Client: My target is the DNA starvation/stationary phase protection protein from the Terrabacteria group: MKQTELMNKYVADLAVLNVKFHNLHWNVVGENFETVHVYIEKLYDDLFLKFDEVAERIKMLGEFPKASLASYLELTTIEELDNKDYAIEETFKILQVELKTLKQMAHDIRLLADDNDDFVTVALMEDHIGAYDKEIWFIKQTLK

My starting nanobody is: EVQLVESGGGLVQAGGSLRLSCVASGINSSIGNMAWYRQPPGNERDWVATIYRRGAIYADSVKGRFTVSRDNAKNTLYLQMNSLEPEDTATYYCWDYSSGIWGQGTLVTVSS

Structure prediction before any mutation:
Amino acid sequence: MKQTELMNKYVADLAVLNVKFHNLHWNVVGENFETVHVYIEKLYDDLFLKFDEVAERIKMLGEFPKASLASYLELTTIEELDNKDYAIEETFKILQVELKTLKQMAHDIRLLADDNDDFVTVALMEDHIGAYDKEIWFIKQTLK
Amino acid sequence: EVQLVESGGGLVQAGGSLRLSCVASGINSSIGNMAWYRQPPGNERDWVATIYRRGAIYADSVKGRFTVSRDNAKNTLYLQMNSLEPEDTATYYCWDYSSGIWGQGTLVTVSS
């Protein structure tokens, strides 16, 4: 697969996850609501920064990033959620799955970028992987 | 904890087909991303394919010949390998990057 094709899937995933994490941010219910509500906000704000970073890197590589909701829904590897209440534990499990998906995507892009001697993209993906690892660890500790 | 067990390897003639399986335990139904790697004799592990919940990506060397799929009811990842070539000879591993867990591998030998 072409590197920038996969990078556009990553842009799409980050865009779709913004909405998905807002769904969880609004609809989480339970004893620790306030803490989880704020934590999810931190997550989607961080992902929005990464969304911009990846799209701009595609531009720097001389291509146009996908820039429409229709293209994001077509390309995304993410499944959307129903609009309903979500329990605290269920919410953390969903967040963890999505962070693991983003980690896998960043890893696969890193693999292609390394093959292309695109070491700037390698470095960017390593930074993303590190951030995802930190959040996955936080959630693991929270779940047990 | 996550555990991965590959099976389905064996000896096959060039042009033949095999289907590999990777059975996962300790994974709930919300895990959707797994990869296949292979290690040719005396060489490093090479990426083969990654399956996401929606779609899959392939190394250029296997594109059009190999297909990944998943059966969520059985927690099983599959690699369908068609038009096998002697260069496909390797130990095949499934891999969960987020947990860092590898399977034990299954050997595929493609004879000329």
């Amino acid at each position: 697969m072409k590197q920038t094709e996969l990078m556009n899937k990553y842009v799409a995933d980050l865009a779709v996850l913004n909405v998905k994490f807002h769904n969880l941010h609004w609809n989480v219910v339970g004893e620790n609501f306030e803490t989880v509500h704020v934590y999810i906000e931190k997550l989607y704000d961080d992902l929005f920064l990464k969304f911009d970073e990846v799209a701009e890197r595609i531009k720097m590589l001389g291509e146009f990033p996908k820039a429409s909701l229709a293209s994001y829904l077509e390309l995304t590897t993410i499944e959307e959620l129903d609009n309903k209440d979500y329990a605290i534990e269920e919410t953390f499990k969903i967040l963890q799955v999505e962070l693991k998906t983003l980690k896998q995507m960043a890893h696969d892009i890193r693999l292609l970028a390394d093959d292309n001697d695109d070491f700037v993209t390698v470095a960017l993906m390593e930074d993303h992987i590190g951030a995802y690892d930190k959040e996955i660890w936080f959630i693991k500790q929270t779940l047990k | 904890e996550v555990q991965l067990v590959e099976s389905g390897g064996g000896l096959v003639q060039a042009g033949g087909s095999l289907r590999l399986s990777c059975v996962a335990s300790g994974i709930n139904s919300s895990i959707g991303n797994m990869a296949w790697y292979r290690q040719p004799p005396g060489n490093e592990r090479d990426w083969v394919a990654t399956i996401y919940r929606r779609g899959a990506i392939y190394a250029d060397s296997v594109k059009g010949r190999f297909t990944v799929s998943r059966d969520n009811a059985k927690n099983t990842l599959y690699l369908q390998m068609n038009s096998l070539e002697p260069e496909d000879t390797a130990t095949y591993y499934c891999w969960d990057y987020s947990s860092g867990i590898w399977g034990q591998g299954t050997l595929v030998t493609v004879s000329s």

Where does it sit?

Consultant: Mainly against the target helix bearing K100, Q104 and D108, with its CDR2 also reaching the target's N-terminus and the loop from T76 to E79. Numbering is sequential along each chain, not an antibody scheme. Every structure and binding verdict here is computed, not measured.

Client: The first mutant is T50I, R54K and Y58H. Binder T50 hydrogen-bonds to target D108, R54 to the backbone of target L73 and T76, and Y58 pairs backbones with target M1. Is it worth synthesizing for tighter binding?

Consultant: No, it is predicted to bind far worse, with no reliable pose. Losing the threonine hydroxyl may matter, but the three effects can't be separated.

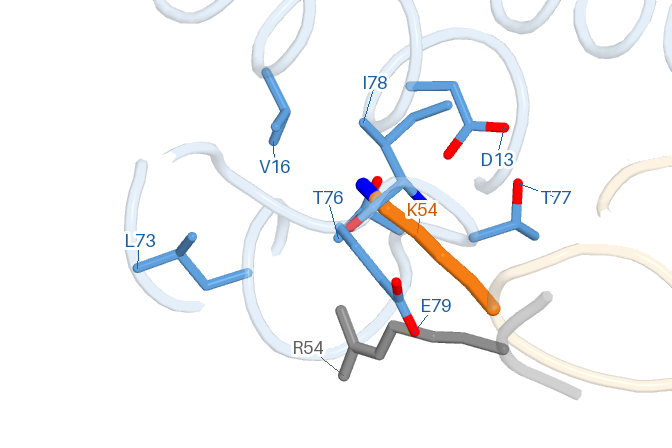
R54K laid onto the starting pose near target L73, T76 and E79, with the old side chain gray, the new one orange and target residues blue. The close-ups each come from a single predicted structure, whose polar contacts are dashed; the description keeps to bonds found in a majority of the models.

Client: Next come T50D, R53I and R54K. Binder R53 forms a salt bridge with target E98, though it lies near the target's positive K20. Is this a poorer binder than the baseline?

Consultant: Yes, far poorer by prediction, and its placement is uncertain. Aspartate would plausibly repel target D108, while isoleucine cannot keep the salt bridge.

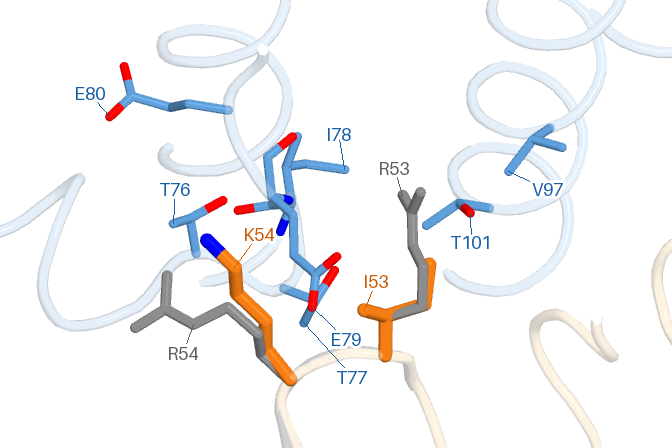
R54K and R53I laid onto the earlier pose, near target T77, E79 and V97.

Client: Is S30Y with T50K a stronger binder? S30 has no steady contact, while T50 lies against target Q104 and D108.

Consultant: No, it is modelled as much weaker, without a dependable pose. Lysine complements an aspartate in charge, but may be too long for this spot.

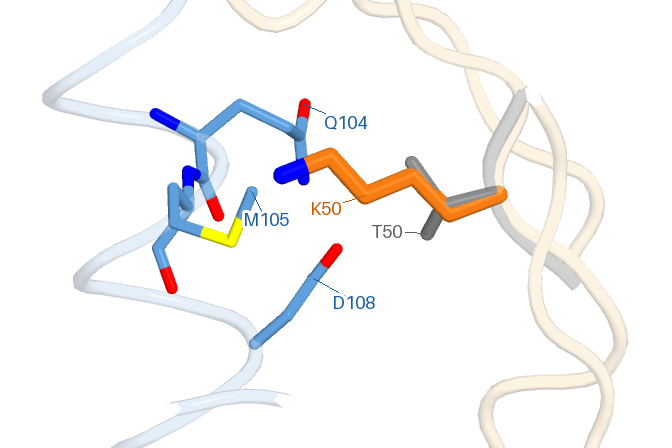
T50K laid onto the earlier pose, near target Q104, M105 and D108.

Client: Are N33P, R54K and S98D likely to make it stickier? N33 touches target Q104 and hydrogen-bonds to T101, R54 holds the target loop, and S98 rests against target K100.

Consultant: Yes, it is predicted to be stickier, and becomes the baseline. D98 forms salt bridges with target K100 and K103, bonds to K103 through its backbone and touches I136. P33 and K54 keep the packing but not the old hydrogen bonds, and binder Y52 and Y58 lose their bonds to the target backbone. The new charge pairs probably outweigh those losses and the nearby target D133, though no substitution is isolated.

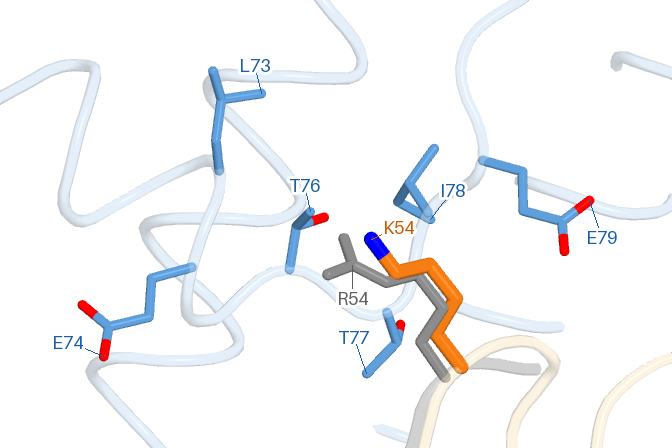
R54K beside target T76, T77 and E79.

Client: Say we engineer in Y52R, I57N and D98R. Y52 nestles among target T77, T101, Q104 and M105 and bonds to D108; I57 touches target M1, L6 and D108; D98 pairs with the lysines. Gain, loss or no real change?

Consultant: A large predicted loss, with no trustworthy pose. Two packing side chains become much more polar and a positive charge faces the target's lysines, any of which could hurt.

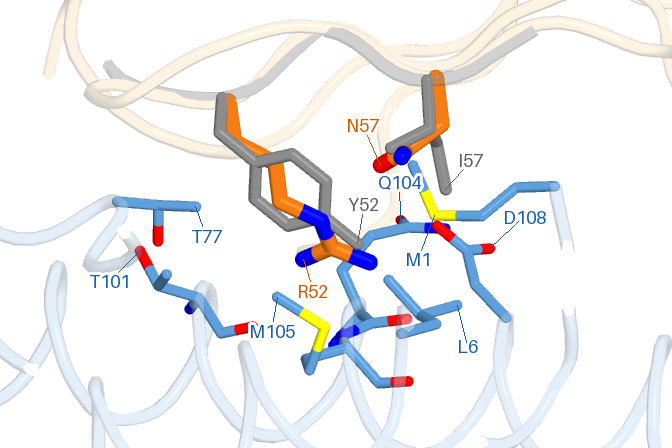
Y52R and I57N laid onto the earlier pose, near target L6, M105 and D108.

Client: Frankly, is Y52Q with R53I bad news for binding? Y52 sits against the target helix, while R53 now only grazes target T77, E79 and V97.

Consultant: Yes, predicted binding suffers badly, and no clear pose emerges. With R53 so lightly engaged, I suspect the missing tyrosine ring, whose broad surface glutamine cannot replace.

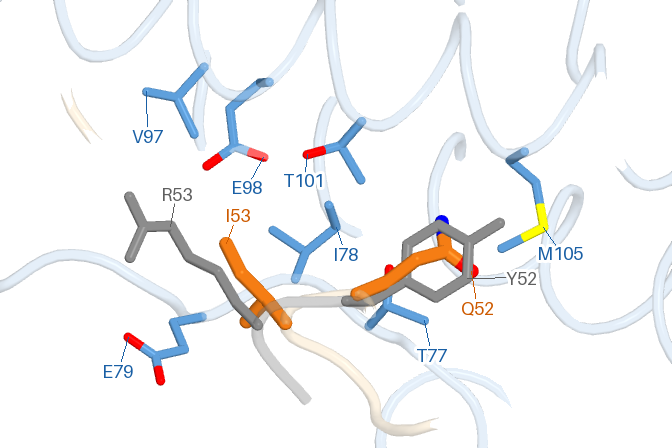
Y52Q and R53I laid onto the earlier pose, near target T77, T101 and M105.

Client: Would S30D with Y97K be worth making? Binder S30 skims target K93, Q96, V97 and K100; binder Y97 lies across target K103, Q104 and H107.

Consultant: No, expect much weaker binding. D30 touches target V97 and K97 hydrogen-bonds to target H107, but its packing with Q104 goes, as does D98's backbone bond to target K103. A flexible cation beside that lysine seems a poor replacement for a ring.

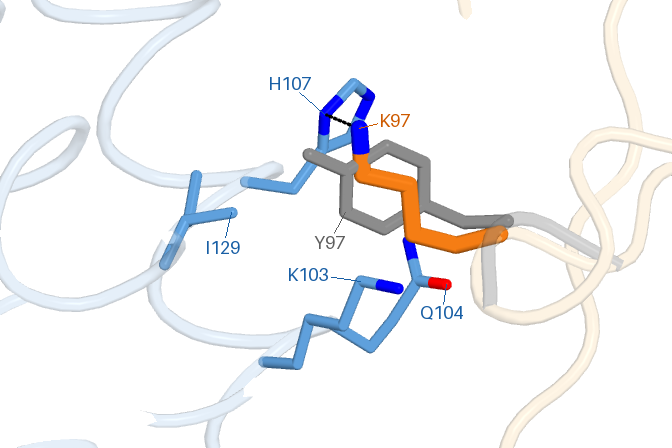
Y97K beside target K103, Q104 and H107.

Client: Do S29V, Y97N and D98K give a poorer binder? S29 brushes target Q96, while Y97 and D98 cover the target stretch from K100 to H107.

Consultant: Yes, a far poorer one, as computed. The pose shifts: K98 lands by target T77 and E79, N97 hardly reaches the helix, and V29 has no stable partner. Charge reversal and loss of the ring may together dislodge CDR3.

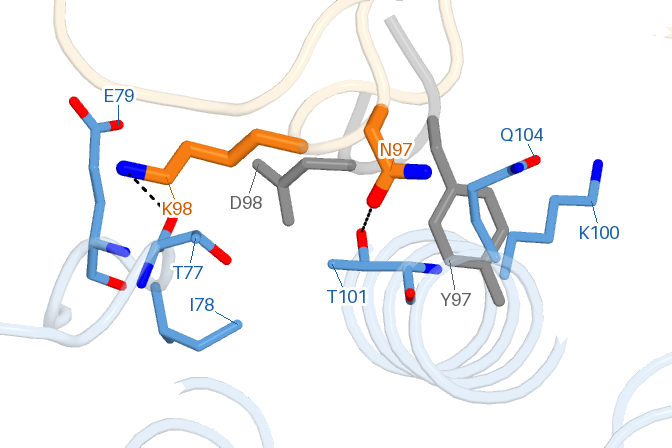
D98K and Y97N near target T77, E79 and Q104, with the old binder laid onto the new pose.

Client: Is S29A with Y97H stronger? Again, S29 only brushes target Q96, and Y97 spans target K103, Q104 and H107.

Consultant: No, it is predicted to be weaker. A29 makes no steady contact, and H97 keeps target K103 and H107 but misses Q104. Binder Y37 gains target L111, while D98 loses its backbone bond. The drop is milder than in the lysine and asparagine mutants, perhaps because a small ring partly replaces tyrosine.

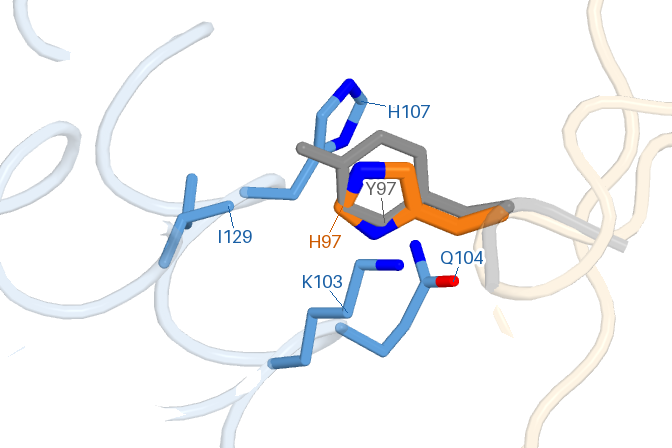
Y97H beside target K103, Q104 and H107.

Client: Would G32Y, P33L and D98S make it stickier? G32 has no lasting contact, P33 meets target T101 and Q104, and D98 bridges the target lysines.

Consultant: No, far less sticky by prediction, with no convincing pose. Serine gives up the salt bridges, and two bulkier residues may crowd CDR1.

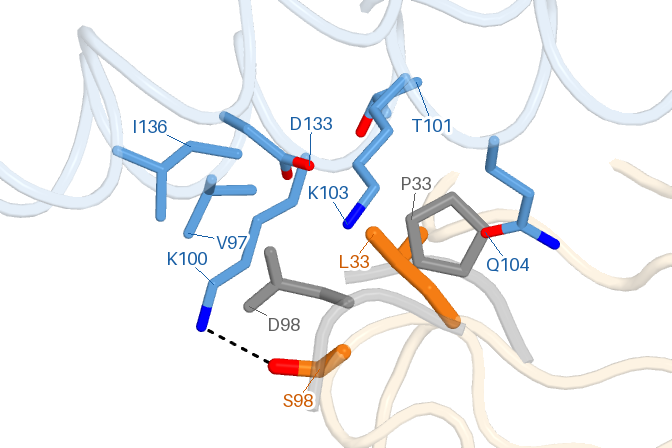
D98S and P33L near target K100, T101, K103 and Q104.

Client: Suppose we introduce I57V and Y58L. I57 contacts target M1, L6 and D108, and Y58 only just reaches M1. Gain, loss or neither?

Consultant: A large computed loss. V57 no longer reaches target D108, although L58 pairs backbones with M1. Farther away, binder W95 loses target H107, and D98 loses both bonds to target K103. The binder may settle differently, but the local contacts don't explain so large a drop.

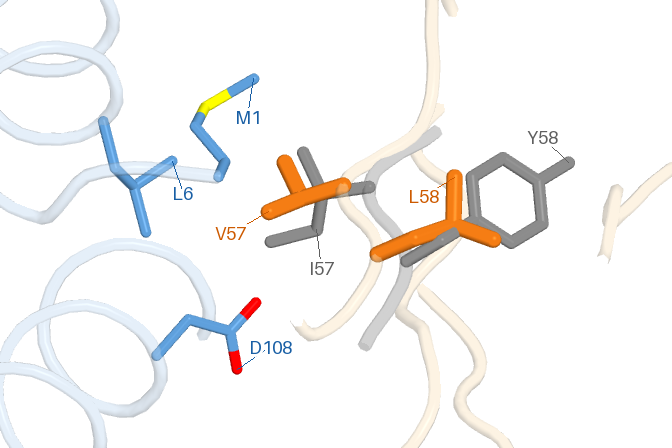
I57V and Y58L near target M1, L6 and D108.

Client: Is G32N with M34I bad news? Neither binder residue touches the target steadily.

Consultant: No, good news: predicted binding rises, and this becomes the baseline. N32 just grazes target V97 and K100, and I34 has no steady contact. Elsewhere, binder I31 meets target V97, Y52 regains its bond to the backbone of target M105, and R53 forms a salt bridge with target E79, though T50's packing with target D108 and D98's backbone bond go. The benefit may be indirect, through the shape of CDR1.

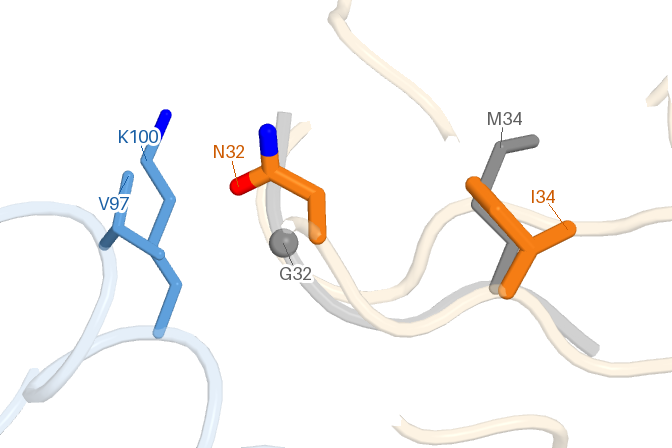
G32N and M34I, with target V97 and K100.

Client: Is Y58K with D98Y worth synthesizing? In this baseline Y58 pairs backbones with target M1, and D98 bridges target K100 and K103.

Consultant: No, it is expected to bind far worse. K58 keeps the backbone bond, and Y98 touches target K100 and I136 but cannot form salt bridges, a likely cost. Binder R53 and K54 also lose bonds to target E79 and T77.

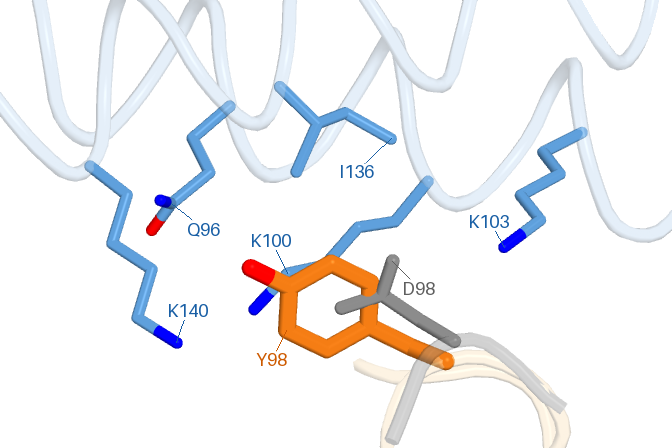
D98Y among target K100, K103 and I136.

Client: Is I31L with W95Q a poorer binder than the baseline? I31 leans on target V97, and W95 on target H107.

Consultant: No, it is predicted to be better, so both substitutions carry forward. L31 keeps target V97, while Q95 has no steady contact. R53 trades target E79 for a hydrogen bond to T101, K54 loses its backbone bond to target T77, and D98 recovers its own to target K103. The tryptophan contact looks dispensable, though either substitution could drive the gain.

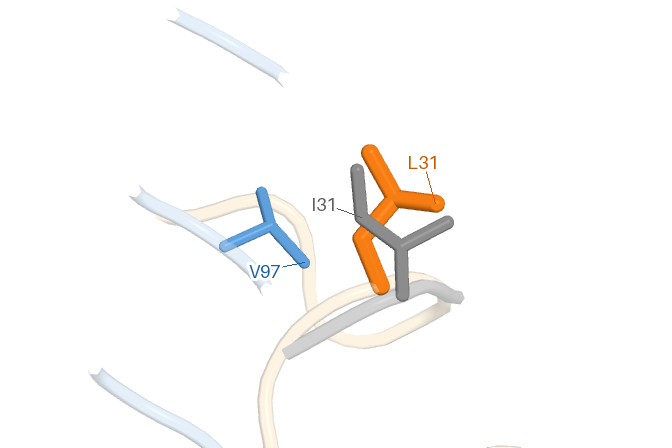
I31L beside target V97.

Client: Does T50V with Y97I bind more strongly? T50 touches target Q104 and bonds to D108; Y97 covers target K103, Q104 and H107.

Consultant: No, much more weakly, as modelled. Both new residues keep those packing partners, but V50 cannot bond to target D108, and D98's backbone bond goes. Valine is about threonine's size, so the hydroxyl may matter, as may the lost ring at 97.

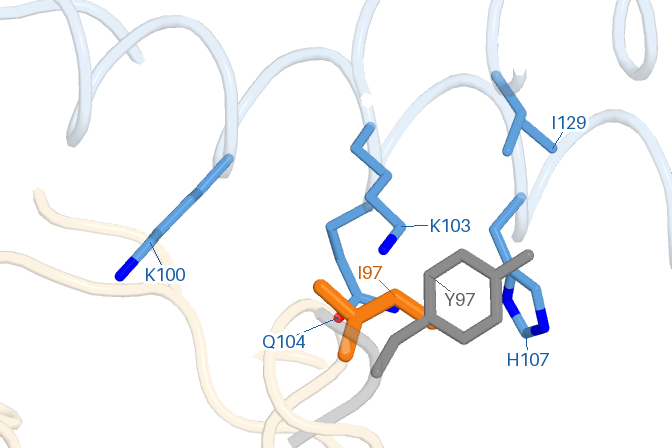
Y97I beside target K103, Q104 and H107.

Client: Is Y58F with D98Y likely to be stickier? Y58 still holds target M1 by the backbone, and D98 the two target lysines.

Consultant: No, it is predicted to be less sticky. F58 keeps the backbone bond, while Y98 lies against target K100 and I136 without salt bridges, the likeliest cause. The drop is smaller than with Y58K and D98Y, hinting that 58 prefers a ring, although the baselines differ.

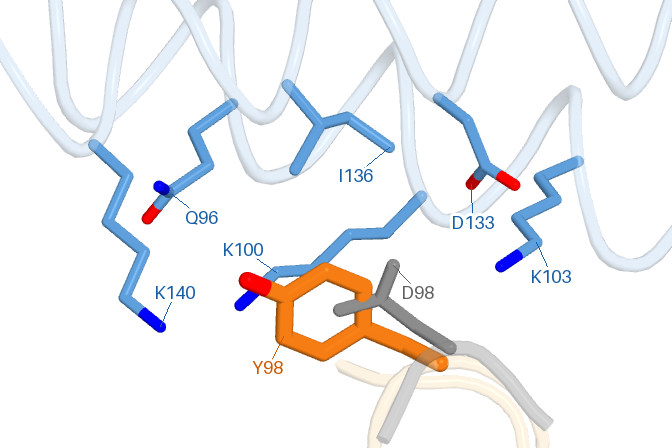
D98Y among target K100, K103, D133 and I136.

Client: Say we put in N32K, R53S and D98S. N32 skims target V97 and K100, R53 engages target E98 and T101, and D98 bridges target K100 and K103. Gain, loss or no change?

Consultant: A large predicted loss, with no credible pose. Removing salt bridges on two binder loops probably hurts, and K32 may be repelled by target K100.

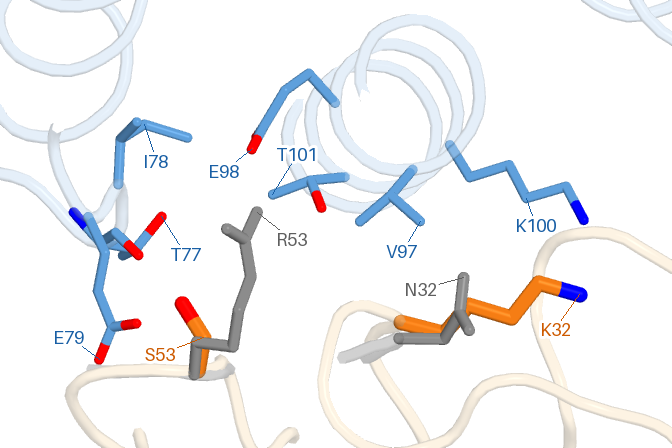
R53S and N32K laid onto the earlier pose, near target E98, K100 and T101.

Client: Are Y52N, Y58F and Y97M bad news? Y52 bonds to target M105 and D108, Y58 to target M1, and Y97 rests on target K103, Q104 and H107.

Consultant: Yes, computed binding suffers greatly, and the pose is unresolved. Both rings that meet target Q104 are gone, which seems a likelier cause than the conservative Y58F.

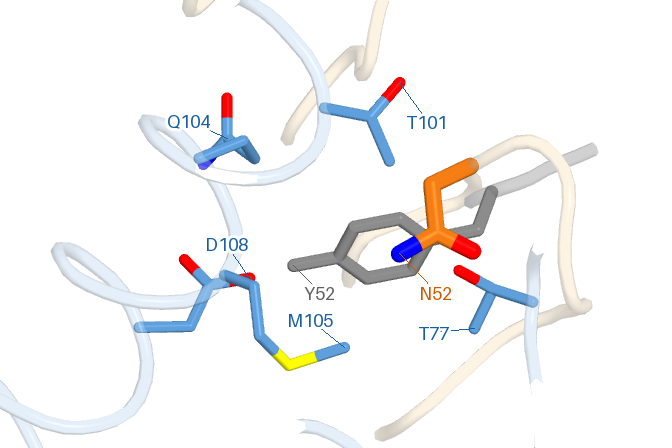
Y52N laid onto the earlier pose, near target Q104, M105 and D108.

Client: Which design is best overall?

Consultant: The one carrying I31L, G32N, N33P, M34I, R54K, W95Q and S98D. It is predicted to bind far better than the start, with a confidently modelled interface: EVQLVESGGGLVQAGGSLRLSCVASGINSSLNPIAWYRQPPGNERDWVATIYRKGAIYADSVKGRFTVSRDNAKNTLYLQMNSLEPEDTATYYCQDYDSGIWGQGTLVTVSS

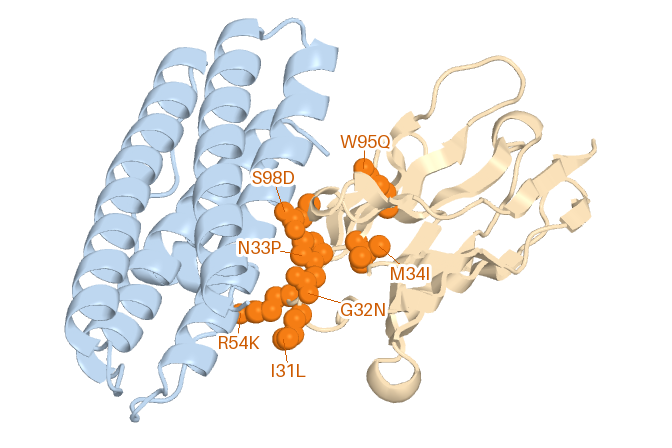
The whole final complex, target pale blue and binder pale orange, with side chains that differ from the start as orange spheres.

Client: So what does this target want from a binder?

Consultant: The predictions favor tyrosines at binder positions 52 and 97, lying against the helix around target Q104, and a small hydroxyl-bearing threonine at 50 that joins Y52 in bonding to target D108. They also favor matched charges: aspartate at 98 for target K100 and K103, and arginine at 53 near target E98.

Around that core, they favor nonpolar packing: binder L31 on target V97, P33 on target T101 and Q104, W47 on target L111, and I57 on target M1 and L6. Binder K54 lies along the target loop, while Y58 and D60 hold the backbone of target M1. Positions with little contact, such as 32 and 34, may help indirectly.

They argue against replacing either central tyrosine, putting a charged or purely nonpolar residue at 50, removing or reversing the charge at 98, and stripping the charge from 53. Since every mutant combines substitutions, each single-position preference remains an inference.